Side-chain replacements in a nanobody against a four-helix bundle protein

The surface covered by this nanobody is a helical stretch of a four-helix bundle protein from a Bdellovibrionales bacterium, where small nonpolar patches lie among charged side chains. All structures and outcomes described here come from computation rather than measurement.

Target sequence: MFSHEKFQAYQLSICYWESVLTLLDKIPSGNSVLKDQLIRAASSISLNIAEGCGRLEERDRKRFFAIARGSAMECAAISDLLVRREPSLLDVTEQSKEDLLSIVKILSTVILKRGRGQGRSQGSRGLRG

Starting nanobody: QVQLVESGGGLVQAGGSLRLSCAASGFTDGIDVMAWYRQAPGKEREWVAAIFVIDGDTKYADSVKGRFTISRDNAKNTVYLQMNSLKPEDTAVYYCYVSLNRGYWGQGTQVTVSA

The two are predicted to dock like this:
């Protein structure tokens, strides 16, 4: 099992991706630019979390988690734009925005955490990020 | 906690008018969007109208444009739906919907338009 598969933010990003796939089927014609932007931003969340989990150096991990966090905020903004164009999508976007908020909170916590290494015990000092 | 209290439904003859209201309470942060949906027997729930709180912009389903008006009381988190020139096909349960970080639904109020 890859390390990113155990990370709650990654698991939520996969749930969000499934919500996006469902939403895309409901978006009326004439919205191809916003649909493409949503696909790109949504996939970027999962891919950057996975890349961050694959990095050995904590500062590198936090950098990729920050990119993923930014992509989650971008998805929320794209959803707001979609609702302004297609107000009938209001209810179907609402649960997916809850998932985005959870992703942002988890990533913020990890990014802002002071540099304690994984497996740190009493007296151990990991590299600081 | 969050409460949505709907009122104003009832029975009306075709061509008549009704005004629905929905009072939202228990919100500590700003509401993003207030909306009305409806569900006729045997049909899926459909969006009717929305008002965007930040700028007061309003949007309507094509089936109600020119007949229905959504508005809100800025001071009280209350949304209204003025329904004019009612038709039998407007018969449905009307639901208040309020969006913040998540969506909240009212219990619904019955509107019945007789021929």
């Amino acid at each position: 099992m890859f390390s990113h598969e155990k990370f709650q933010a990654y698991q939520l990003s996969i749930c969000y991706w499934e919500s996006v796939l469902t939403l895309l089927d409901k978006i009326p014609s004439g919205n191809s630019v916003l649909k493409d932007q949503l696909i790109r931003a949504a996939s970027s969340i999962s891919l950057n979390i996975a890349e961050g989990c694959g990095r050995l150096e904590e500062r590198d991990r936090k950098r990729f988690f920050a990119i993923a966090r930014g992509s989650a905020m971008e998805c929320a903004a794209i959803s707001d734009l979609l609702v302004r164009r297609e107000p009938s999508l209001l209810d179907v976007t609402e649960q997916s925005k809850e998932d985005l908020l959870s992703i942002v909170k988890i990533l913020s916590t990890v990014i802002l955490k002071r540099g304690r290494g994984q497996g740190r015990s009493q007296g151990s000092r990991g590299l600081r990020g | 906690q969050v409460q949505l209290v709907e009122s104003g439904g009832g029975l009306v003859q075709a061509g008549g008018s009704l005004r629905l209201s929905c009072a939202a309470s228990g919100f500590t942060d700003g509401i993003d969007v207030m909306a009305w949906y409806r569900q006729a027997p045997g049909k899926e729930r459909e969006w009717v109208a929305a008002i965007f709180v930040i700028d007061g912009d309003t949007k309507y389903a094509d089936s109600v444009k020119g007949r229905f008006t959504i508005s809100r009381d800025n001071a009280k988190n209350t949304v209204y739906l003025q329904m004019n020139s009612l038709k039998p096909e407007d018969t449905a349960v009307y639901y208040c919907y309020v969006s913040l970080n998540r969506g909240y639904w009212g219990q619904g109020t019955q509107v019945t338009v007789s021929a």

Residues are numbered sequentially along each chain, not by an antibody convention. In the starting model, the binder's CDR2 faces the target's Val83, Arg84 and Pro87. CDR1 reaches the target's Leu90, CDR3 runs from there to its Glu98, and framework aromatics cover its Pro87, Ser88 and Asp91. Each variant is made from the running best, initially the starting nanobody, and compared with it.

1. Incorporating Asp29Glu/Val33Ile is predicted to raise affinity. Both replacements are in CDR1. Residue 29 makes no lasting contact in either form, while isoleucine, like valine, rests against the target's Leu90. Its extra carbon may fill that nonpolar contact better, although the two replacements cannot be credited separately. The backbone of the binder's Arg102 loses a hydrogen bond to the target's Glu94. This variant becomes the running best.

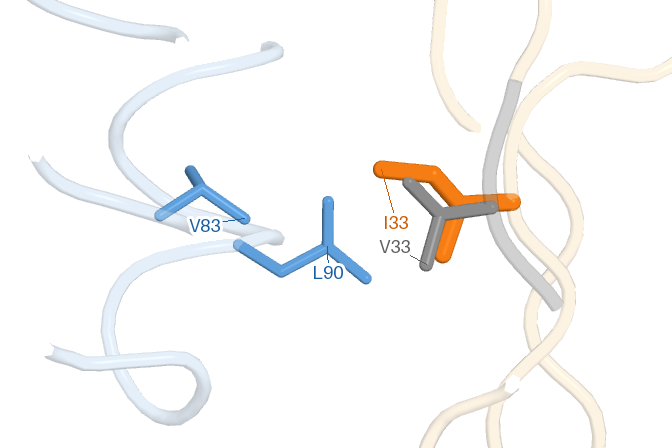
Val33Ile beside the target's Val83 and Leu90, with the old side chain in gray, the new one in orange and target residues in blue. Throughout, dashed lines are the polar contacts of just the one model drawn; some don't hold up in repeat predictions, and the text doesn't count them.

2. The computed consequence of Ile33Ala/Leu100Ile for complex formation is little or no difference. Alanine still reaches the target's Leu90, and residue 100 in CDR3 only grazes the target's Glu94 in either form. The binder's Asp57 loses its salt bridge to the target's Arg84, and its Asp32 comes near the similarly charged Glu94. Position 33 appears tolerant of size, and neither replacement is kept.

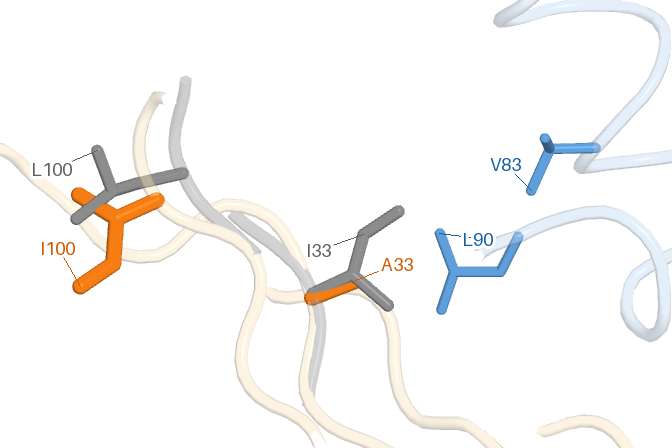
The Ile33Ala/Leu100Ile variant, with the target's Val83 and Leu90.

3. Modeling suggests that, with Phe52Trp, the binder gains affinity. This CDR2 residue lies against the target's Val83 and Arg84 both before and after, and the binder's Lys59 now also leans on Arg84. The broader indole ring probably covers more of the valine and of the long arginine side chain. Trp52 is carried forward.

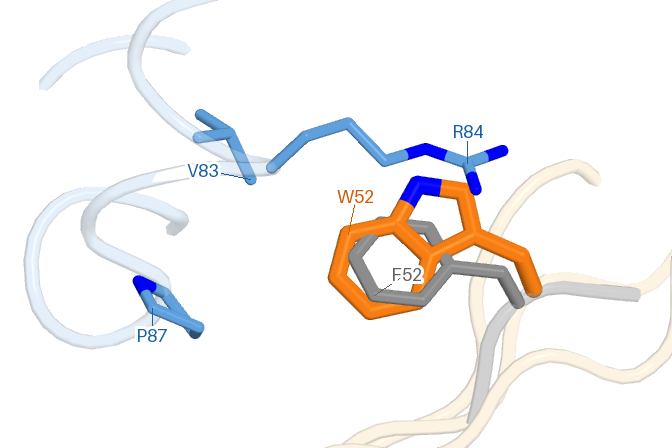
Phe52Trp with the target's Val83, Arg84 and Pro87.

4. The Leu100Ser/Asn101Gly variant is expected to bind about as well as the running best. Residue 100 gives up its marginal contact with the target's Glu94. Residue 101 leaves the target's Leu101 and only brushes Glu94. In this form of CDR3, the two side chains together seem to contribute little. The running best is unchanged.

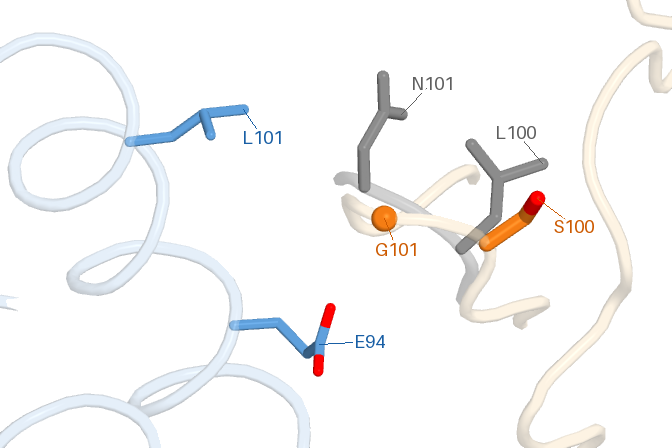
Leu100Ser/Asn101Gly near the target's Glu94 and Leu101.

5. Against the running best, Tyr97Ile is predicted to give a poorer binder. Tyrosine, at the base of CDR3, spans the target's Leu90 and Asp91, whereas isoleucine reaches only Leu90. In the binder's framework, Tyr37 gains a hydrogen bond to the target's Ser88 backbone and Arg45 a salt bridge to its Asp91. However, the binder's Lys59 slips off the target's Arg84 side chain, and its Asp32 approaches the target's Asp80. The new polar contacts apparently cannot make up for the ring, and Tyr97 stays.

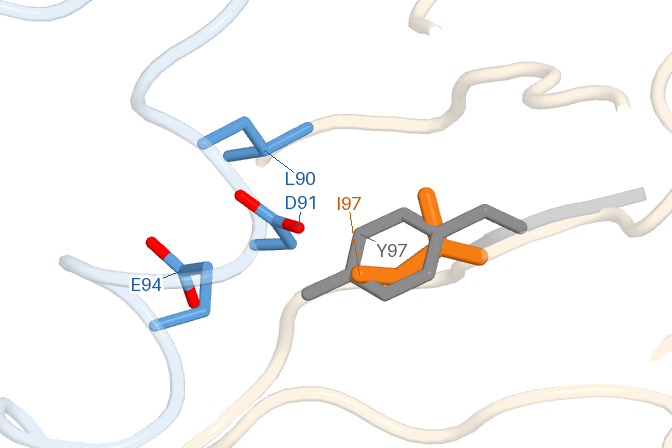
Tyr97Ile with the target's Leu90, Asp91 and Glu94.

6. Relative to the running best, Asp55Val is expected to bind less well. The CDR2 aspartate forms a salt bridge with the target's Arg84, which valine scarcely reaches, and the binder's Lys59 no longer rests against that arginine. Removing a complementary charge is the likely cause. Asp55 is retained.

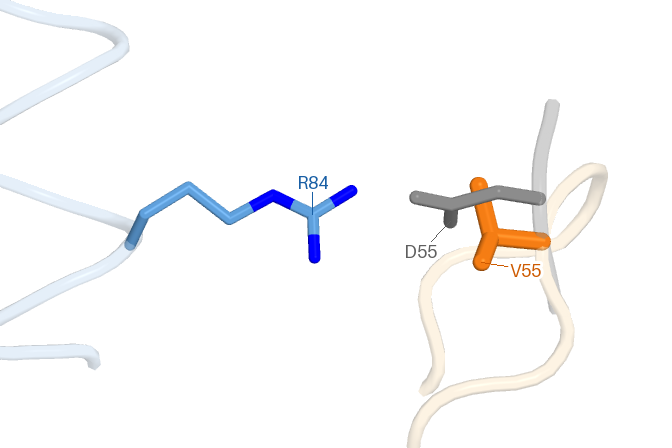
Asp55Val beside the target's Arg84.

7. Incorporating Lys59Arg/Ser99Gly is predicted to reduce affinity sharply. In CDR2, arginine preserves lysine's hydrogen bond to the target's Arg84 backbone and its contact with Pro87, but loses the close fit against Arg84. In CDR3, serine touches and hydrogen-bonds to the target's Glu94, which glycine hardly meets. Glycine may also loosen the loop. Either replacement could be responsible, and both are discarded.

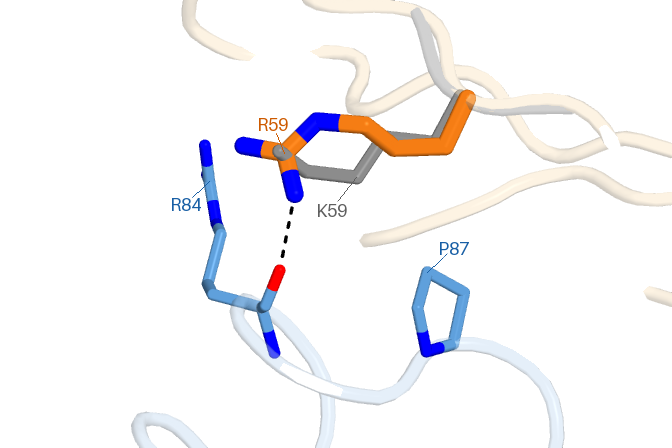
Lys59Arg with the target's Arg84 and Pro87.

8. For Gly103Met, the computed consequence is a loss of affinity. Glycine in CDR3 only skims the target's Glu94, while methionine lies across its Asp91, Glu94 and Gln95. Meanwhile the binder's Lys59 loses both its hydrogen bond and its packing at the target's Arg84. A long, greasy side chain may suit this polar patch poorly and shift the binder enough to disturb CDR2. The running best stands.

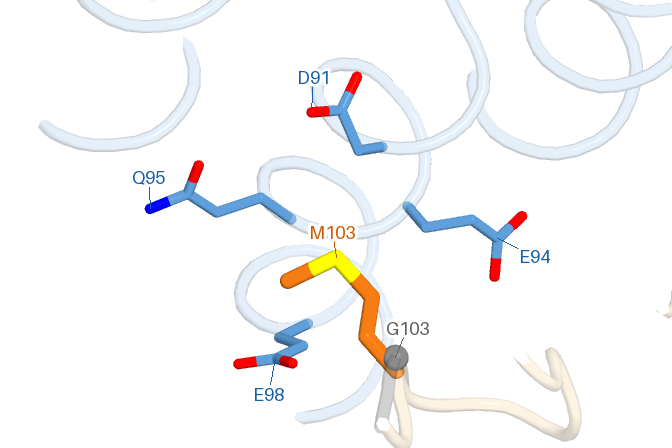
Gly103Met among the target's Asp91, Glu94, Gln95 and Glu98.

9. Modeling suggests that, with Trp52Leu, the binder loses much of its affinity. Tryptophan covers the target's Val83 and Arg84, but with leucine the binder cannot be placed reliably, so no new contacts can be described. Since leucine is also hydrophobic, the site probably needs the breadth of an aromatic ring. Trp52 remains.

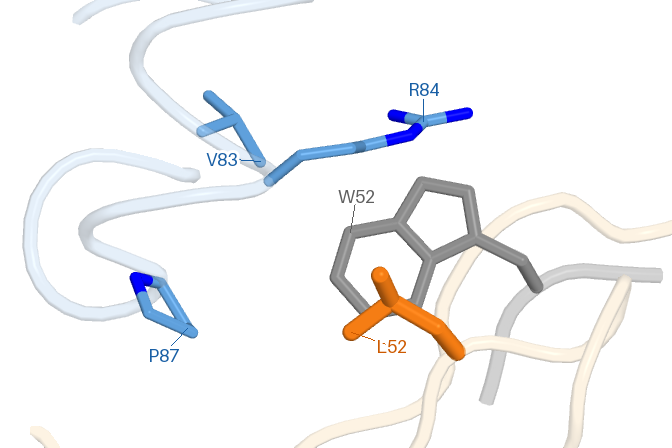
Trp52Leu with the target's Val83, Arg84 and Pro87.

10. The Tyr97Val/Arg102His variant is expected to be a far worse binder than the running best. Valine maintains no contact where tyrosine covers the target's Leu90 and Asp91. Histidine in CDR3 still touches the target's Glu98 but lacks arginine's salt bridge, and the binder's Lys59 loses its packing against the target's Arg84. The result agrees with variant 5 on the value of the ring, though histidine may share the blame. Neither replacement is kept.

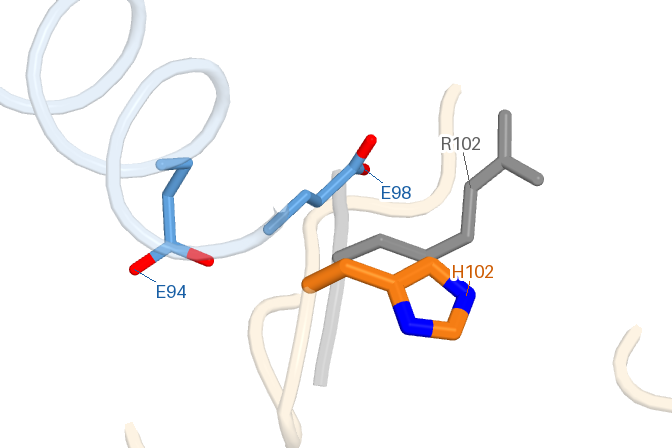
Arg102His near the target's Glu94 and Glu98.

11. Against the running best, Ser99Ala/Gly103Pro is predicted to give a better binder. Alanine gives up serine's hydrogen bond to the target's Glu94 but stays in contact, and proline settles against the target's Glu94 and Gln95. The binder's Leu100 backbone now bonds to Glu94, and its Tyr97 takes over from Tyr37 in bonding to the target's Asp91 side chain. The binder's Asp32 also nears the target's Asp80, a like charge. Together, a methyl group and a rigid ring may shape CDR3 so that its backbone meets the glutamate. Both are carried forward.

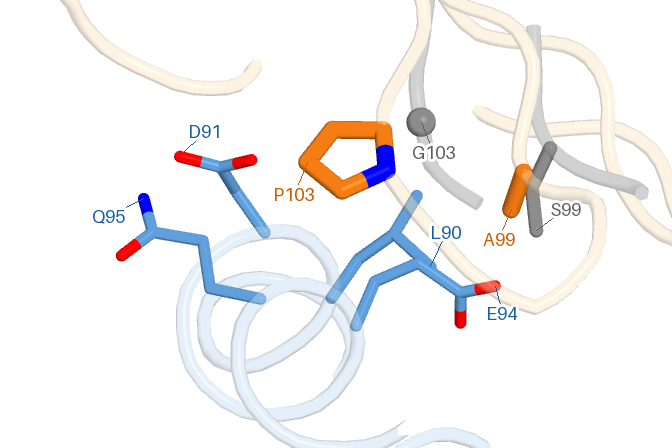
Ser99Ala/Gly103Pro with the target's Leu90, Asp91, Glu94 and Gln95.

12. Relative to the running best, Asn101Ser is expected to bind far less well. Asn101 now lies against the target's Leu101, and its backbone bonds to the target's Glu94 and to the backbone of Glu98. Serine only brushes Glu98 and Leu101. The binder's Leu100 and Arg102 also lose their backbone bonds to Glu94, and its Tyr97 the bond to the target's Asp91. Asparagine seems to support the reshaped loop, which would explain why it was dispensable in variant 4, before Ala99 and Pro103 were present. It is retained.

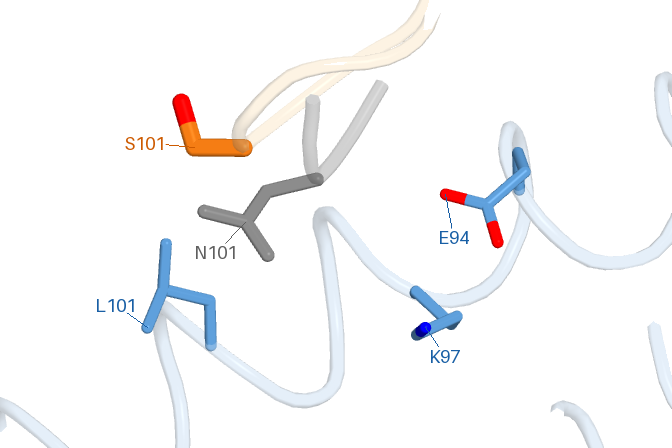
Asn101Ser with the target's Glu94, Lys97 and Leu101.

13. Incorporating Ile54Phe/Asn101Ala is predicted to reduce affinity greatly. In CDR2, phenylalanine loses isoleucine's faint contact with the target's Arg84. Alanine lacks asparagine's backbone bonds and hardly reaches the target's Leu101. The binder's Leu100 loses its bond to the target's Glu94, and its Tyr97 touches Glu94 but no longer bonds to Asp91. The resemblance to variant 12 points toward position 101, without clearing Phe54. The variant is set aside.

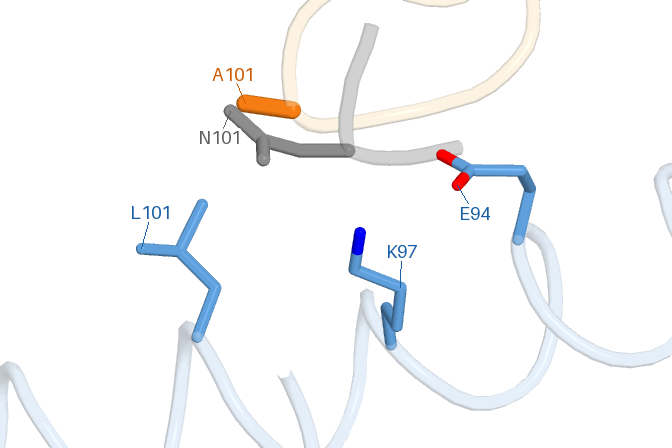
Asn101Ala with the target's Glu94, Lys97 and Leu101.

14. The computed consequence of Ala99Ser is a large loss of affinity. Where alanine simply rests against the target's Glu94, serine restores a hydrogen bond. However, the backbones of the binder's Leu100 and Asn101 lose their bonds to Glu94, and its Tyr97 no longer bonds to the target's Asp91. The hydroxyl may compete with the loop backbone for the carboxylate. This reversal shows that alanine is favored when Pro103 is present, and Ala99 stays.

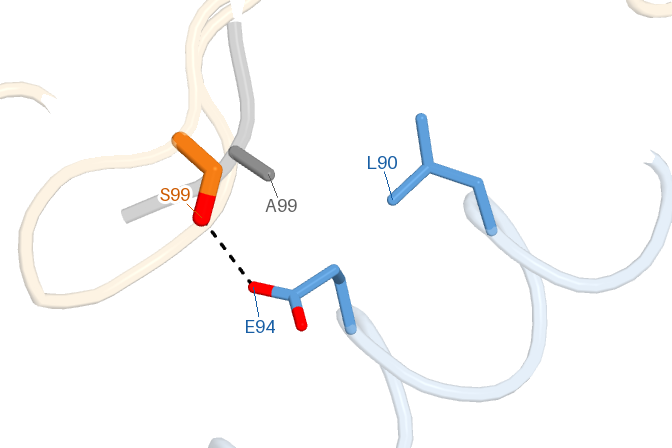
Ala99Ser beside the target's Leu90 and Glu94.

15. Modeling suggests that, with Trp52Gln/Asn101Arg, the binder loses much of its affinity. The replacements remove the ring covering the target's Val83 and Arg84 and the asparagine beside its Glu94, Glu98 and Leu101. No dependable arrangement of the complex emerges, so contacts cannot apportion the loss. Both positions have already proved sensitive on their own, and the running best is unchanged.

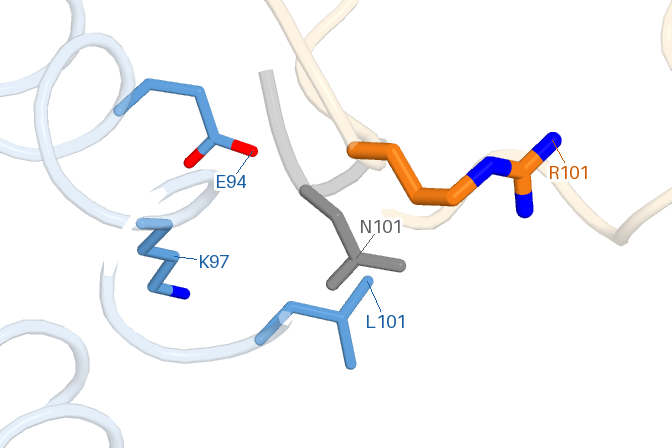
Asn101Arg, laid onto the earlier design's pose, with the target's Glu94, Lys97 and Leu101.

16. The Asp57Asn/Pro103His variant is expected to be a worse binder than the running best. Neutral asparagine in CDR2 reduces a salt bridge with the target's Arg84 to a glancing contact. Histidine keeps proline's contact with the target's Gln95 but not with Glu94. The binder's Leu100 and Arg102 lose their backbone bonds to Glu94, and the bond to the target's Asp91 passes from Tyr97 back to Tyr37. Lost charge and a looser loop are both plausible causes, and neither replacement is kept.

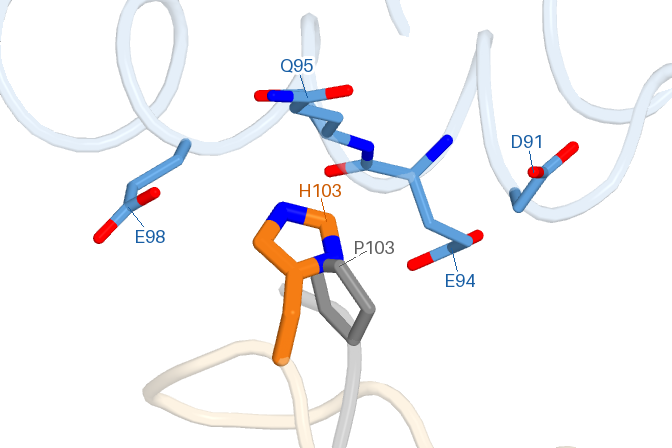
Pro103His among the target's Asp91, Glu94, Gln95 and Glu98.

17. Against the running best, Trp52Glu is predicted to give a far poorer binder. Glutamate might in principle pair with the target's Arg84, yet the model finds no trustworthy placement for the binder. Charge apparently cannot substitute for a ring covering the target's Val83 and Arg84. Trp52 is retained.

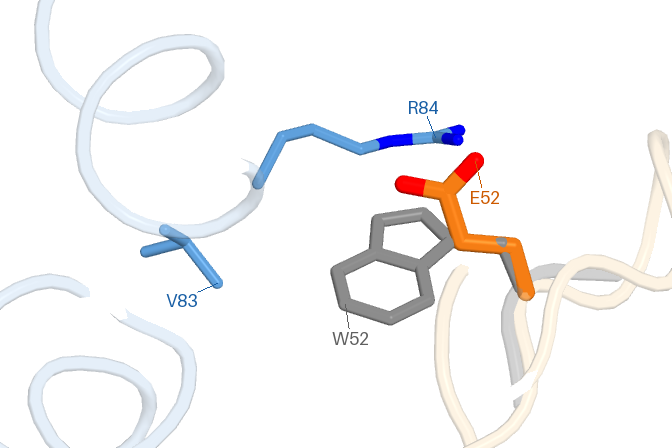
Trp52Glu, laid onto the earlier design's pose, with the target's Val83 and Arg84.

18. Relative to the running best, Ala99Tyr/Arg102His is expected to bind much less well. Tyrosine still contacts the target's Glu94, but histidine loses arginine's backbone bond to it and only grazes the target's Glu98, which the binder's Pro103 now touches. The binder's Leu100 and Tyr97 lose their bonds to the target's Glu94 and Asp91, respectively. A bulky residue 99 may displace the loop, although its effect cannot be separated from that of histidine. The variant is discarded.

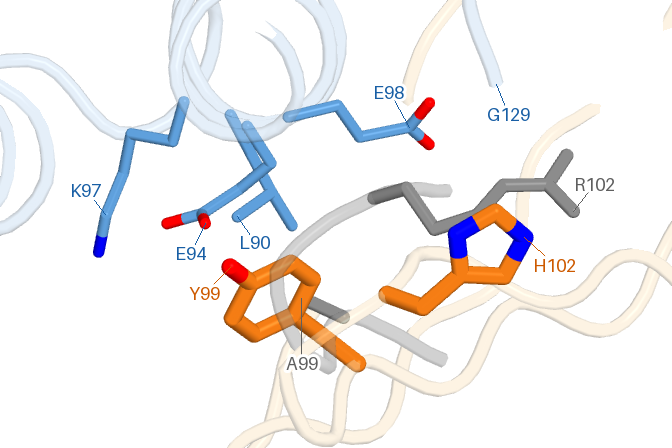
Ala99Tyr/Arg102His with the target's Leu90, Glu94, Lys97 and Glu98.

The best design overall is variant 11, which carries Asp29Glu/Val33Ile/Phe52Trp/Ser99Ala/Gly103Pro. It is predicted to bind far better than the starting nanobody, and its interface is modeled with confidence.

Final sequence: QVQLVESGGGLVQAGGSLRLSCAASGFTEGIDIMAWYRQAPGKEREWVAAIWVIDGDTKYADSVKGRFTISRDNAKNTVYLQMNSLKPEDTAVYYCYVALNRPYWGQGTQVTVSA

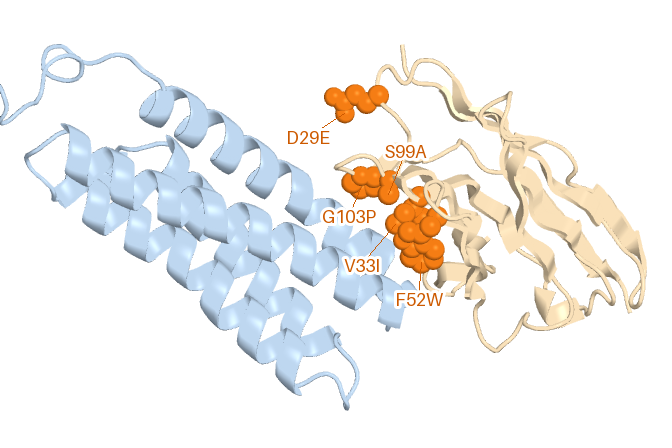
The whole final complex, with the target in pale blue, the binder in pale orange and side chains that differ from the start as orange spheres.

Around the target's Val83 and Arg84, the predictions favor a broad aromatic residue at binder position 52, with tryptophan the best of those tried. They also favor a negative charge at 55, with Asp57 and Lys59 supported less directly. Over the target's Leu90 and Asp91, they favor tyrosine at 97. The framework's Tyr37, Trp47 and Trp105 complete the middle of the interface but are untested.

At the target's Glu94 and Glu98, the predictions favor a CDR3 that hydrogen-bonds through its backbone, with small, nonpolar Ala99, Asn101 and rigid Pro103. Arg102 lies against Glu98, though it is never replaced alone. Positions 33 and 100 appear more forgiving. The replacements to avoid are nonaromatic residues at 52 or 97, removal of the charge at 55, a long flexible side chain at 103 and, once the loop is reshaped, serine at 99 or a smaller residue at 101.